The starting design is an antibody Fv directed at subunit 1 of a bacterial molybdopterin converting factor. Nothing here is measured: every structure and every outcome is a computed prediction.

Target sequence: MKIEIRLFATFREGRFKKEVWDLPEGTKVIDVLNRLGIKPEEIAILLVNGLDAEPDRVLKDGDYISLFPPVGGG

Starting design: VH: QVQLVQSGAEVKKPGASVKVSCKASGYNFTSSRINWMRQAPGQGLEWMGWIAPNVGATKYADKFQGRVTFTLDTSISTAYMELSRLRSDDTAVYYCARAIPMKPPGGYYWGQGTLVTVSS VL: DVVMTQSPLSLPVTLGQPASISCRSSQSVDDEEDLTFLHWYLQKPGQSPQLLIYKISNRASGVPDRFSGSGSGTDFTLKISRVEAEDVGVYYCMQESPFTATFGQGTKLEIK

Modelled complex:
């Protein structure tokens, strides 16, 4: 299945702004976070298809994930 | 089943502060933001901001920036909203709310509301 | 923050007649990334707000088909094709993005 991953602010550093990954059926949000090297404790806003989501959410083909870190001082 | 249970009504004088609690149950407290909203008598709804329990990050609506503080006690799955330098126009019902996951956007689980009355 | 402006603020309607409520956003709701949404809520007396229309034009579960939403950019409309007694309450538009949410002032619908 194809999943779009959108990173914001400091999560982009050393990574990317937007990528599409081809992932196995049954992949969860937490599996994507682990592959990115991003812990749930580092995420202020975690969205799937623009909706607040939990790390244990099972992804579906065409889902898009958006990850925002805490806005430091900003 | 998701529940948000808020502290009881309060009466305050102008210039005081109030702290409203919101105890969450029925979901993983640290995985979802808690929103705070209010509604003055006969007035519309106002969004005040949110707190993300996993990181403690906050966002405050511009109107409340500098007067409101959101905090947490994750050991008891509870969020707090503290509003300082109270004025009579802060008299309102205050709600905590959590967006319903996996449903159409815009759906919320609401707390029962907490009436805060500010009068001299 | 975004400002949402509703018109009218008070809407007396004869039973069985159509009603229309407009909502204007200070910033476009157009979202290439599909992360900014416009919703409508109905708050009946003594109740918390209930979702009526999500993402401009989609009826929430259990909402009758006499309710419809339309619009784009900064201008949005909620229509009731035939007002019934149970439709009395305050209608809010609301714009949300990843960081913020903003309600309109509300439109009080009454049967005259």
């Amino acid at each position: 299945m194809k999943i779009e991953i959108r990173l914001f602010a400091t999560f982009r550093e050393g990574r990317f702004k937007k990528e599409v990954w081809d992932l196995p059926e049954g992949t969860k949000v937490i599996d994507v976070l682990n592959r990115l090297g991003i812990k749930p404790e580092e995420i202020a806003i975690l969205l799937v298809n623009g909706l607040d989501a939990e790390p244990d959410r099972v992804l579906k083909d065409g889902d898009y994930i958006s990850l925002f870190p805490p806005v430091g001082g900003g | 089943q998701v529940q948000l249970v808020q502290s009881g009504a309060e009466v305050k004088k102008p210039g005081a502060s109030v702290k409203v609690s919101c105890k969450a149950s029925g979901y993983n407290f640290t995985s979802s933001r808690i929103n705070w909203m209010r509604q003055a008598p006969g007035q519309g709804l106002e969004w005040m901001g949110w707190i993300a329990p996993n990181v403690g990050a906050t966002k405050y609506a511009d109107k409340f920036q500098g007067r409101v503080t959101f905090t947490l006690d994750t050991s008891i799955s509870t969020a707090y909203m503290e509003l300082s330098r109270l004025r009579s126009d802060d008299t309102a019902v205050y709600y905590c709310a959590r967006a319903i996951p996996m449903k159409p956007p815009g759906g919320y689980y609401w707390g029962q509301g907490t009436l805060v009355t500010v009068s001299s | 923050d975004v400002v949402m402006t509703q018109s009218p603020l008070s809407l007396p309607v004869t039973l069985g007649q159509p009603a229309s409520i407009s909502c204007r956003s200070s910033q476009s709701v157009d979202d290439e990334e599909d992360l900014t949404f416009l919703h409508w809520y109905l708050q009946k007396p003594g109740q918390s707000p209930q979702l009526l229309i999500y993402k401009i034009s989609n009826r929430a579960s259990g909402v009758p088909d006499r309710f419809s939403g339309s619009g784009s950019g900064t201008d949005f409309t909620l229509k009731i094709s035939r007002v019934e007694a149970e439709d009395v309450g305050v209608y809010y538009c609301m714009q949300e993005s990843p960081f913020t949410a903003t309600f309109g002032q509300g439109t009080k619908l009454e049967i005259k």

Binder residues are marked VH or VL, and numbering runs sequentially along each chain instead of following an antibody scheme.

In the starting model, the Fv covers several target strands and their adjoining loops. VH W50, VL P98 and VL F99 lie on a hydrophobic patch formed by target I45, L47 and F68, while VH V55 rests against target E41, E42, A44 and P70. Salt bridges link VH R33 to target D52, VH R98 to target E54, and VL E33 to target R6. This design is the current lead until a variant outperforms it.

## VL D34Y

Problem: VL D34, in CDR-L1, lies against target Y64 and hydrogen bonds to it through both backbone and side chain. Is VL D34Y predicted to help, hurt or be neutral?

Solution: It hurts badly, and the starting design stays. The variant cannot be placed reliably on the target, so its contacts are unknown. A bulky tyrosine probably cannot reproduce the close hydrogen bond that the short aspartate accepts from target Y64.

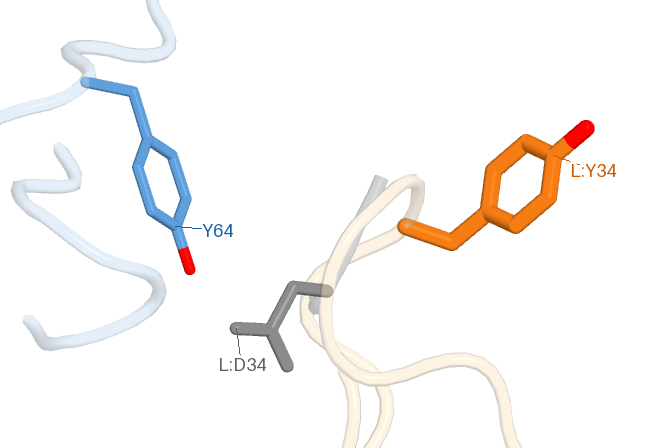
VL D34Y near target Y64, with the variant laid onto the earlier pose, the old side chain gray, the new one orange and the target blue. These views use one predicted model apiece and draw its polar contacts as dashes; the text goes by what most predictions agree on, which may be fewer bonds.

## VL L35F

Problem: VL L35, also in CDR-L1, grazes target R6, F8, L47, G50, Y64 and S66. With VL L35F, would the binder be expected to hold the target more firmly?

Solution: No, the predicted hold is weaker, and leucine stays. No dependable binding arrangement emerges. With target residues close around it, the position may have too little room for a rigid aromatic ring.

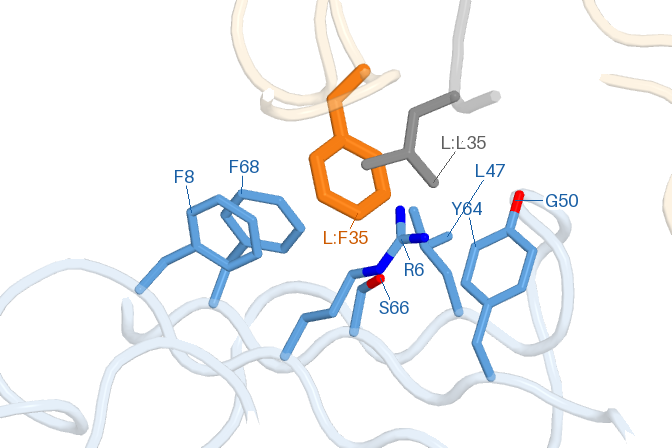
VL L35F among target R6, F8, L47, G50, Y64, S66 and F68.

## VH R33I

Problem: VH R33, in CDR-H1, leans on target I45 and forms a salt bridge with target D52. Where does the VH R33I variant land relative to the current lead?

Solution: Far below it in the prediction, so the mutation is dropped. The model cannot settle on how this variant sits. Isoleucine could in principle suit target I45, but it has no charge to offer target D52, which is the likely cost.

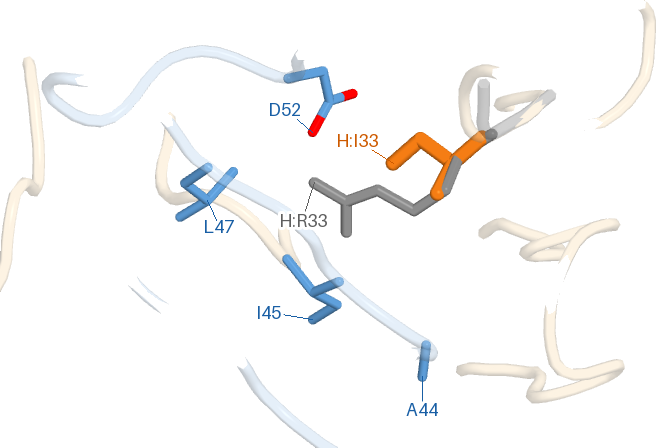
VH R33I laid onto the earlier pose, with target A44, I45, L47 and D52.

## VH R33N

Problem: VH R33N puts a polar amide in place of the arginine that contacts target I45 and D52. Does it help, hurt or make no difference in the model?

Solution: It hurts greatly, and arginine remains. The variant's placement is again uncertain. Asparagine can form hydrogen bonds but is short and neutral, which suggests that polarity cannot stand in for reach and positive charge.

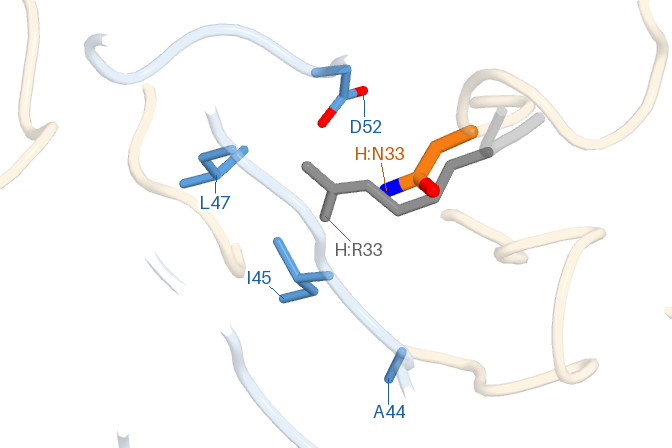
VH R33N superimposed on the earlier pose, beside target A44, I45, L47 and D52.

## VH N54R

Problem: VH N54, in CDR-H2, hydrogen bonds to the backbone of target P40 and I43, where a helix gives way to a loop. Would VH N54R give a firmer predicted grip?

Solution: Yes, the modelled grip is firmer, and this variant becomes the current lead. Arginine keeps those backbone hydrogen bonds and adds packing against target P40 and E41. Across the interface, VL E33 gains contact with target F8. The longer side chain probably helps by covering more surface while still donating hydrogen bonds, and its charge may suit the acidic target E41 and E42.

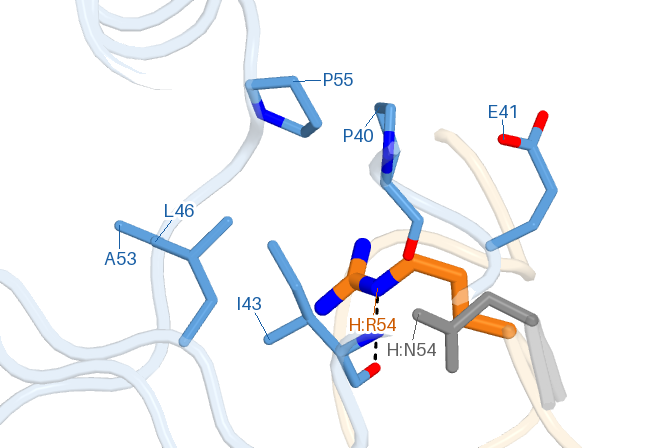
VH N54R with target P40, E41, I43, L46, A53 and P55.

## VH A57F

Problem: In the current lead, VH A57 of CDR-H2 only brushes target A44. Where does the prediction place the VH A57F variant against that lead?

Solution: On par, so alanine is kept. The ring settles against target A44 and P70, yet the added contact brings no clear gain. This spot appears to accept bulk without needing it.

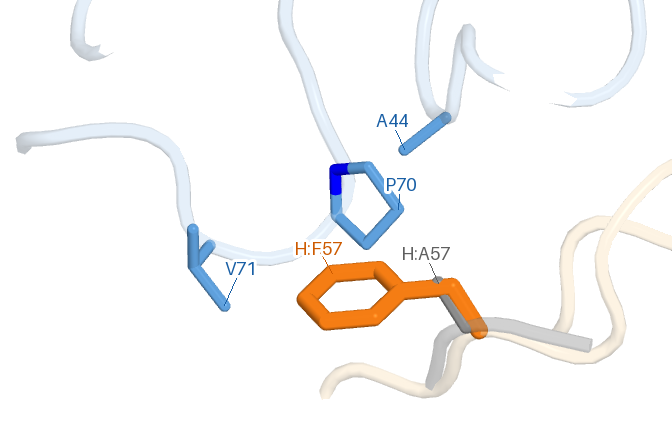
VH A57F next to target A44, P70 and V71.

## VH R33G

Problem: VH R33 now has a backbone hydrogen bond to target D52, alongside its salt bridge there and its contact with target I45. How does the model rate VH R33G: helpful, harmful or neutral?

Solution: Very harmful, and the current lead stands. The prediction yields no trustworthy complex. Glycine retains a backbone that could hydrogen bond, so the missing side chain is the likelier cause, perhaps compounded by a floppier loop.

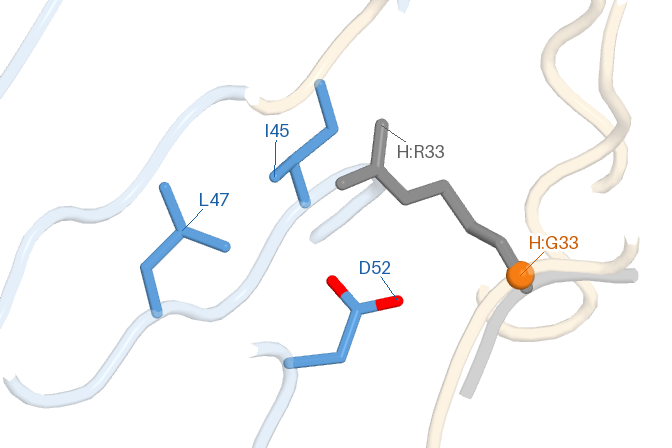
VH R33G laid onto the earlier pose, with target I45, L47 and D52.

## VH K103D

Problem: VH K103, in CDR-H3, makes only glancing contact with target L51. If VH K103D reverses its charge, is the binder predicted to hold on more tightly?

Solution: Yes, a tighter hold is predicted, and the mutation joins VH N54R in the current lead. Aspartate makes the same faint contact with target L51, so the contacts do not explain the gain. A longer-range electrostatic effect is one possibility.

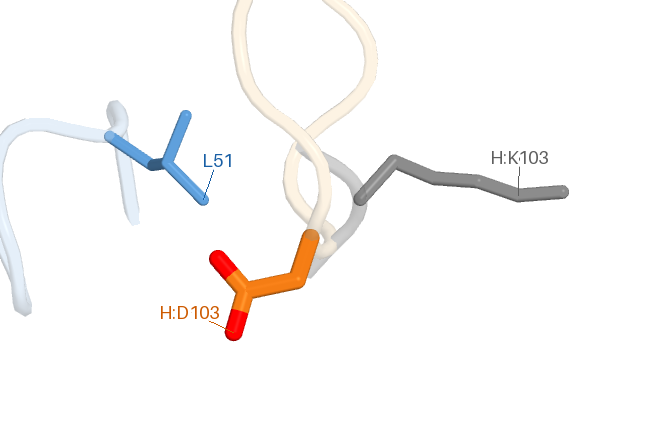
VH K103D near target L51.

## VH R33H

Problem: VH R33H places an imidazole ring where arginine meets target I45 and pairs with target D52. Where does this variant fall relative to the current lead?

Solution: The model puts it far below, with no reliable placement, and arginine is retained. Histidine is shorter and mostly uncharged at neutral pH. Like isoleucine, asparagine and glycine, it probably fails to supply a positive charge within reach of target D52.

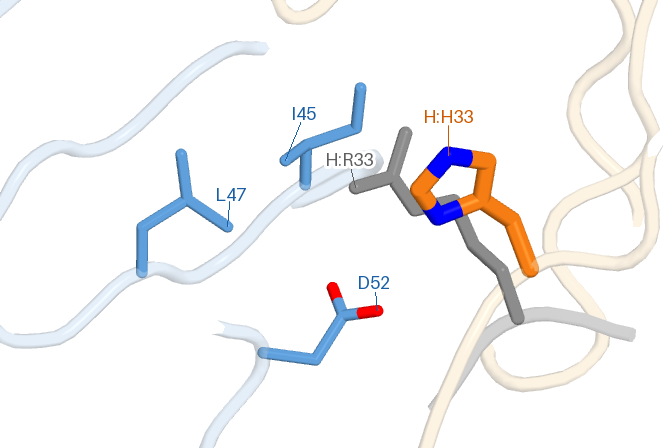
VH R33H with target I45, L47 and D52.

## VL E33D

Problem: In the current lead, VL E33 of CDR-L1 rests on target F8 and hydrogen bonds through its backbone to target R6. Is the computed effect of VL E33D helpful, harmful or neutral?

Solution: Neutral, and glutamate stays. The shorter aspartate loses contact with target F8 but preserves the backbone bond to target R6. The side chain's packing therefore seems to contribute little.

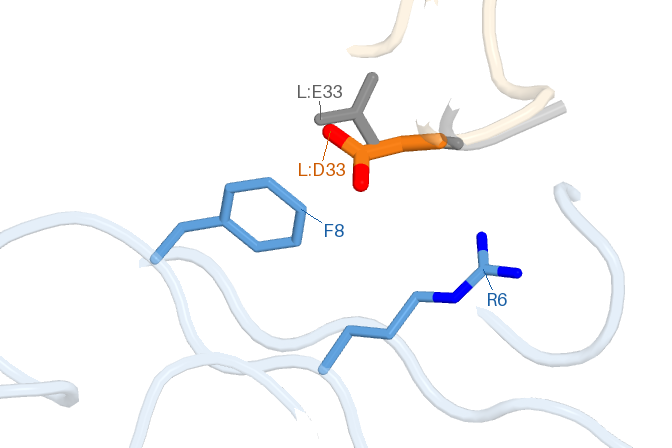
VL E33D beside target R6 and F8.

## VH P101I

Problem: VH P101, in CDR-H3, accepts a hydrogen bond from target R57 at its backbone. Would the modelled binder hold the target more firmly with VH P101I?

Solution: Yes, far more firmly by prediction, and the mutation is carried forward with VH N54R and VH K103D. Isoleucine gives up the bond to target R57 and only skims target L51 and D52. The gains appear at its neighbors: VH A99 meets target D52, while VH I100 packs against target L51 and forms a backbone-to-backbone hydrogen bond with target D52. Proline restricts backbone geometry, so replacing it probably lets CDR-H3 lie more closely along this target loop.

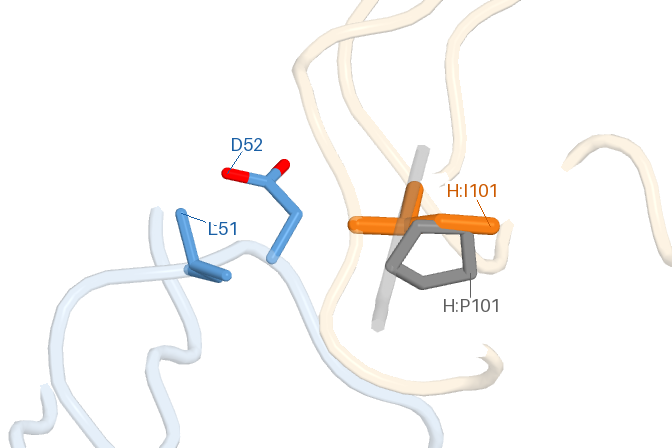
VH P101I with target L51 and D52.

## VL F37L

Problem: VL F37, in CDR-L1, sits against target G50. Where is the VL F37L variant predicted to stand against the current lead?

Solution: Level with it, so phenylalanine remains. Leucine still covers target G50. Nearby, VL D34 gains a salt bridge with target R6, while VL L35 loses its packing against target S66. These shifts may offset each other, and either hydrophobic side chain seems adequate against the glycine.

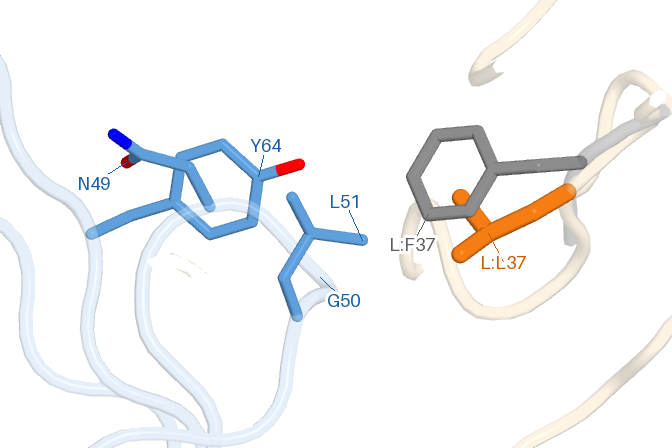
VL F37L near target N49, G50, L51 and Y64.

## VH R54T

Problem: VH R54 lies along target P40 and E41 and hydrogen bonds to the backbone of target I43. Does the prediction rate VH R54T as helping, hurting or neutral?

Solution: It hurts, and arginine is kept. Threonine still contacts target P40 and E41, but the hydrogen bond disappears. VH S32 also loses contact with target D52, and VH M102 with target V48 and N49. Asparagine offers hydrogen bonding here and threonine offers packing, so arginine may do best because it provides both.

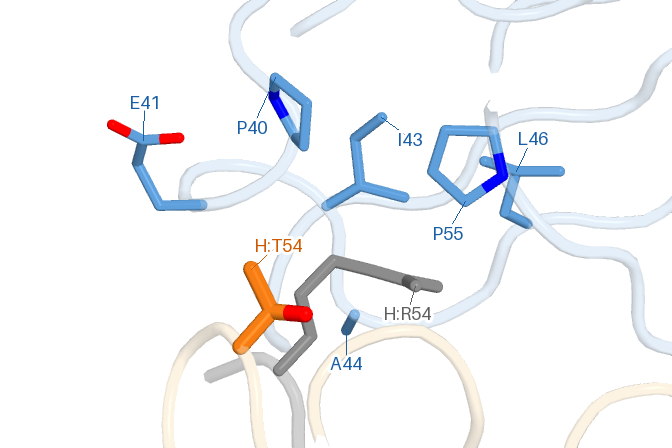
VH R54T among target P40, E41, I43, A44, L46 and P55.

## VL E33S

Problem: VL E33 still touches target F8 and bonds through its backbone to target R6. Would VL E33S, which removes the charge, strengthen the predicted hold?

Solution: No, the predicted hold is about as firm as before, and the current lead is unchanged. Serine, like aspartate, keeps the bond to target R6 and lets go of target F8. This suggests that the backbone matters more here than side-chain length or charge.

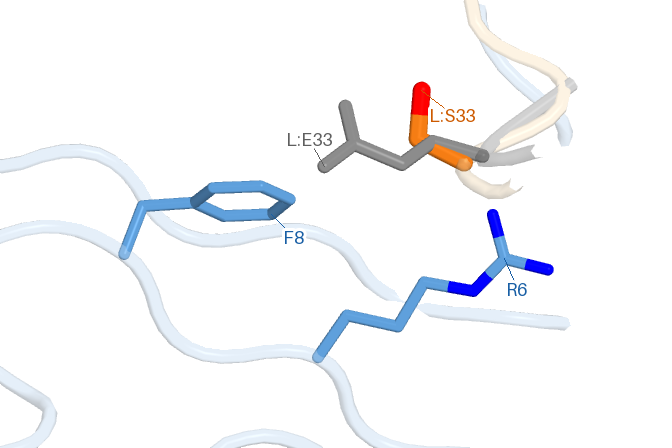
VL E33S with target R6 and F8.

## VH T58E

Problem: VH T58 belongs to CDR-H2 but makes no consistent contact with the target. Where does the VH T58E variant land relative to the current lead?

Solution: On par in the model, and threonine stays. Glutamate finds no lasting partner on the target either, which probably explains why the added charge matters so little.

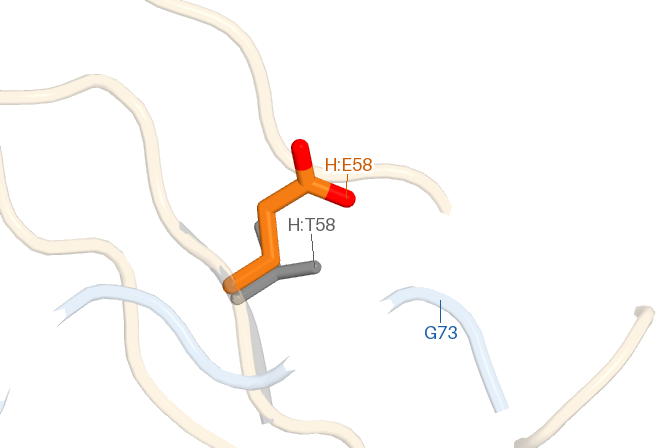
VH T58E with target G73.

## The resulting design

The best design overall carries VH N54R, VH P101I and VH K103D, with VL unchanged.

Final design: VH: QVQLVQSGAEVKKPGASVKVSCKASGYNFTSSRINWMRQAPGQGLEWMGWIAPRVGATKYADKFQGRVTFTLDTSISTAYMELSRLRSDDTAVYYCARAIIMDPPGGYYWGQGTLVTVSS VL: DVVMTQSPLSLPVTLGQPASISCRSSQSVDDEEDLTFLHWYLQKPGQSPQLLIYKISNRASGVPDRFSGSGSGTDFTLKISRVEAEDVGVYYCMQESPFTATFGQGTKLEIK

It is predicted to be far better than the starting design, and its interface is modelled with confidence. The backbones of VH I100 and VH M102 hydrogen bond to the backbone of target D52. VH D103 now forms a salt bridge with target R57, a contact not seen when that mutation first enters.

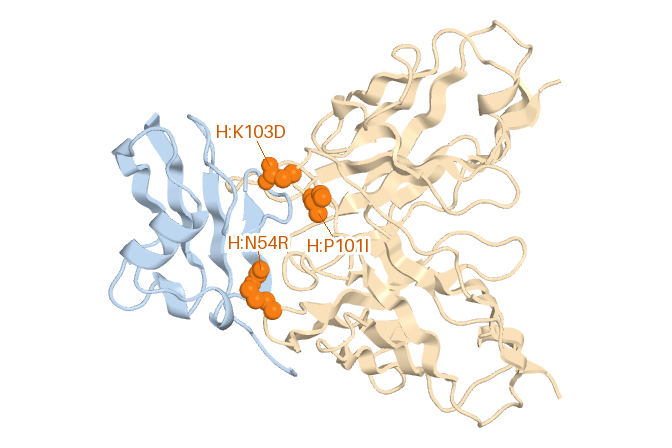
The whole final complex, with the target pale blue, the binder pale orange and the side chains that differ from the start as orange spheres.

## What this target wants from a binder

The predictions favor a binder built around target D52. Arginine at VH 33 supplies the salt bridge, and isoleucine, asparagine, glycine and histidine all fare far worse. CDR-H3 engages the same target loop through its backbone and does better with isoleucine than proline at VH 101, and with aspartate than lysine at VH 103. At VH 54, the favored side chain is a long hydrogen bond donor, arginine, which covers target P40 and E41 while reaching the backbone of target I43.

VH W50, VL P98 and VL F99 cover the hydrophobic target strands in both the starting and final models, though no variant tests them. The predictions favor keeping aspartate at VL 34 against target Y64 and leucine at VL 35. VL 33, VL 37, VH 57 and VH 58 tolerate the mutations tried without clear benefit. The changes to avoid, as modelled, are giving up arginine at VH 33 or VH 54 and introducing aromatic bulk at VL 34 or VL 35.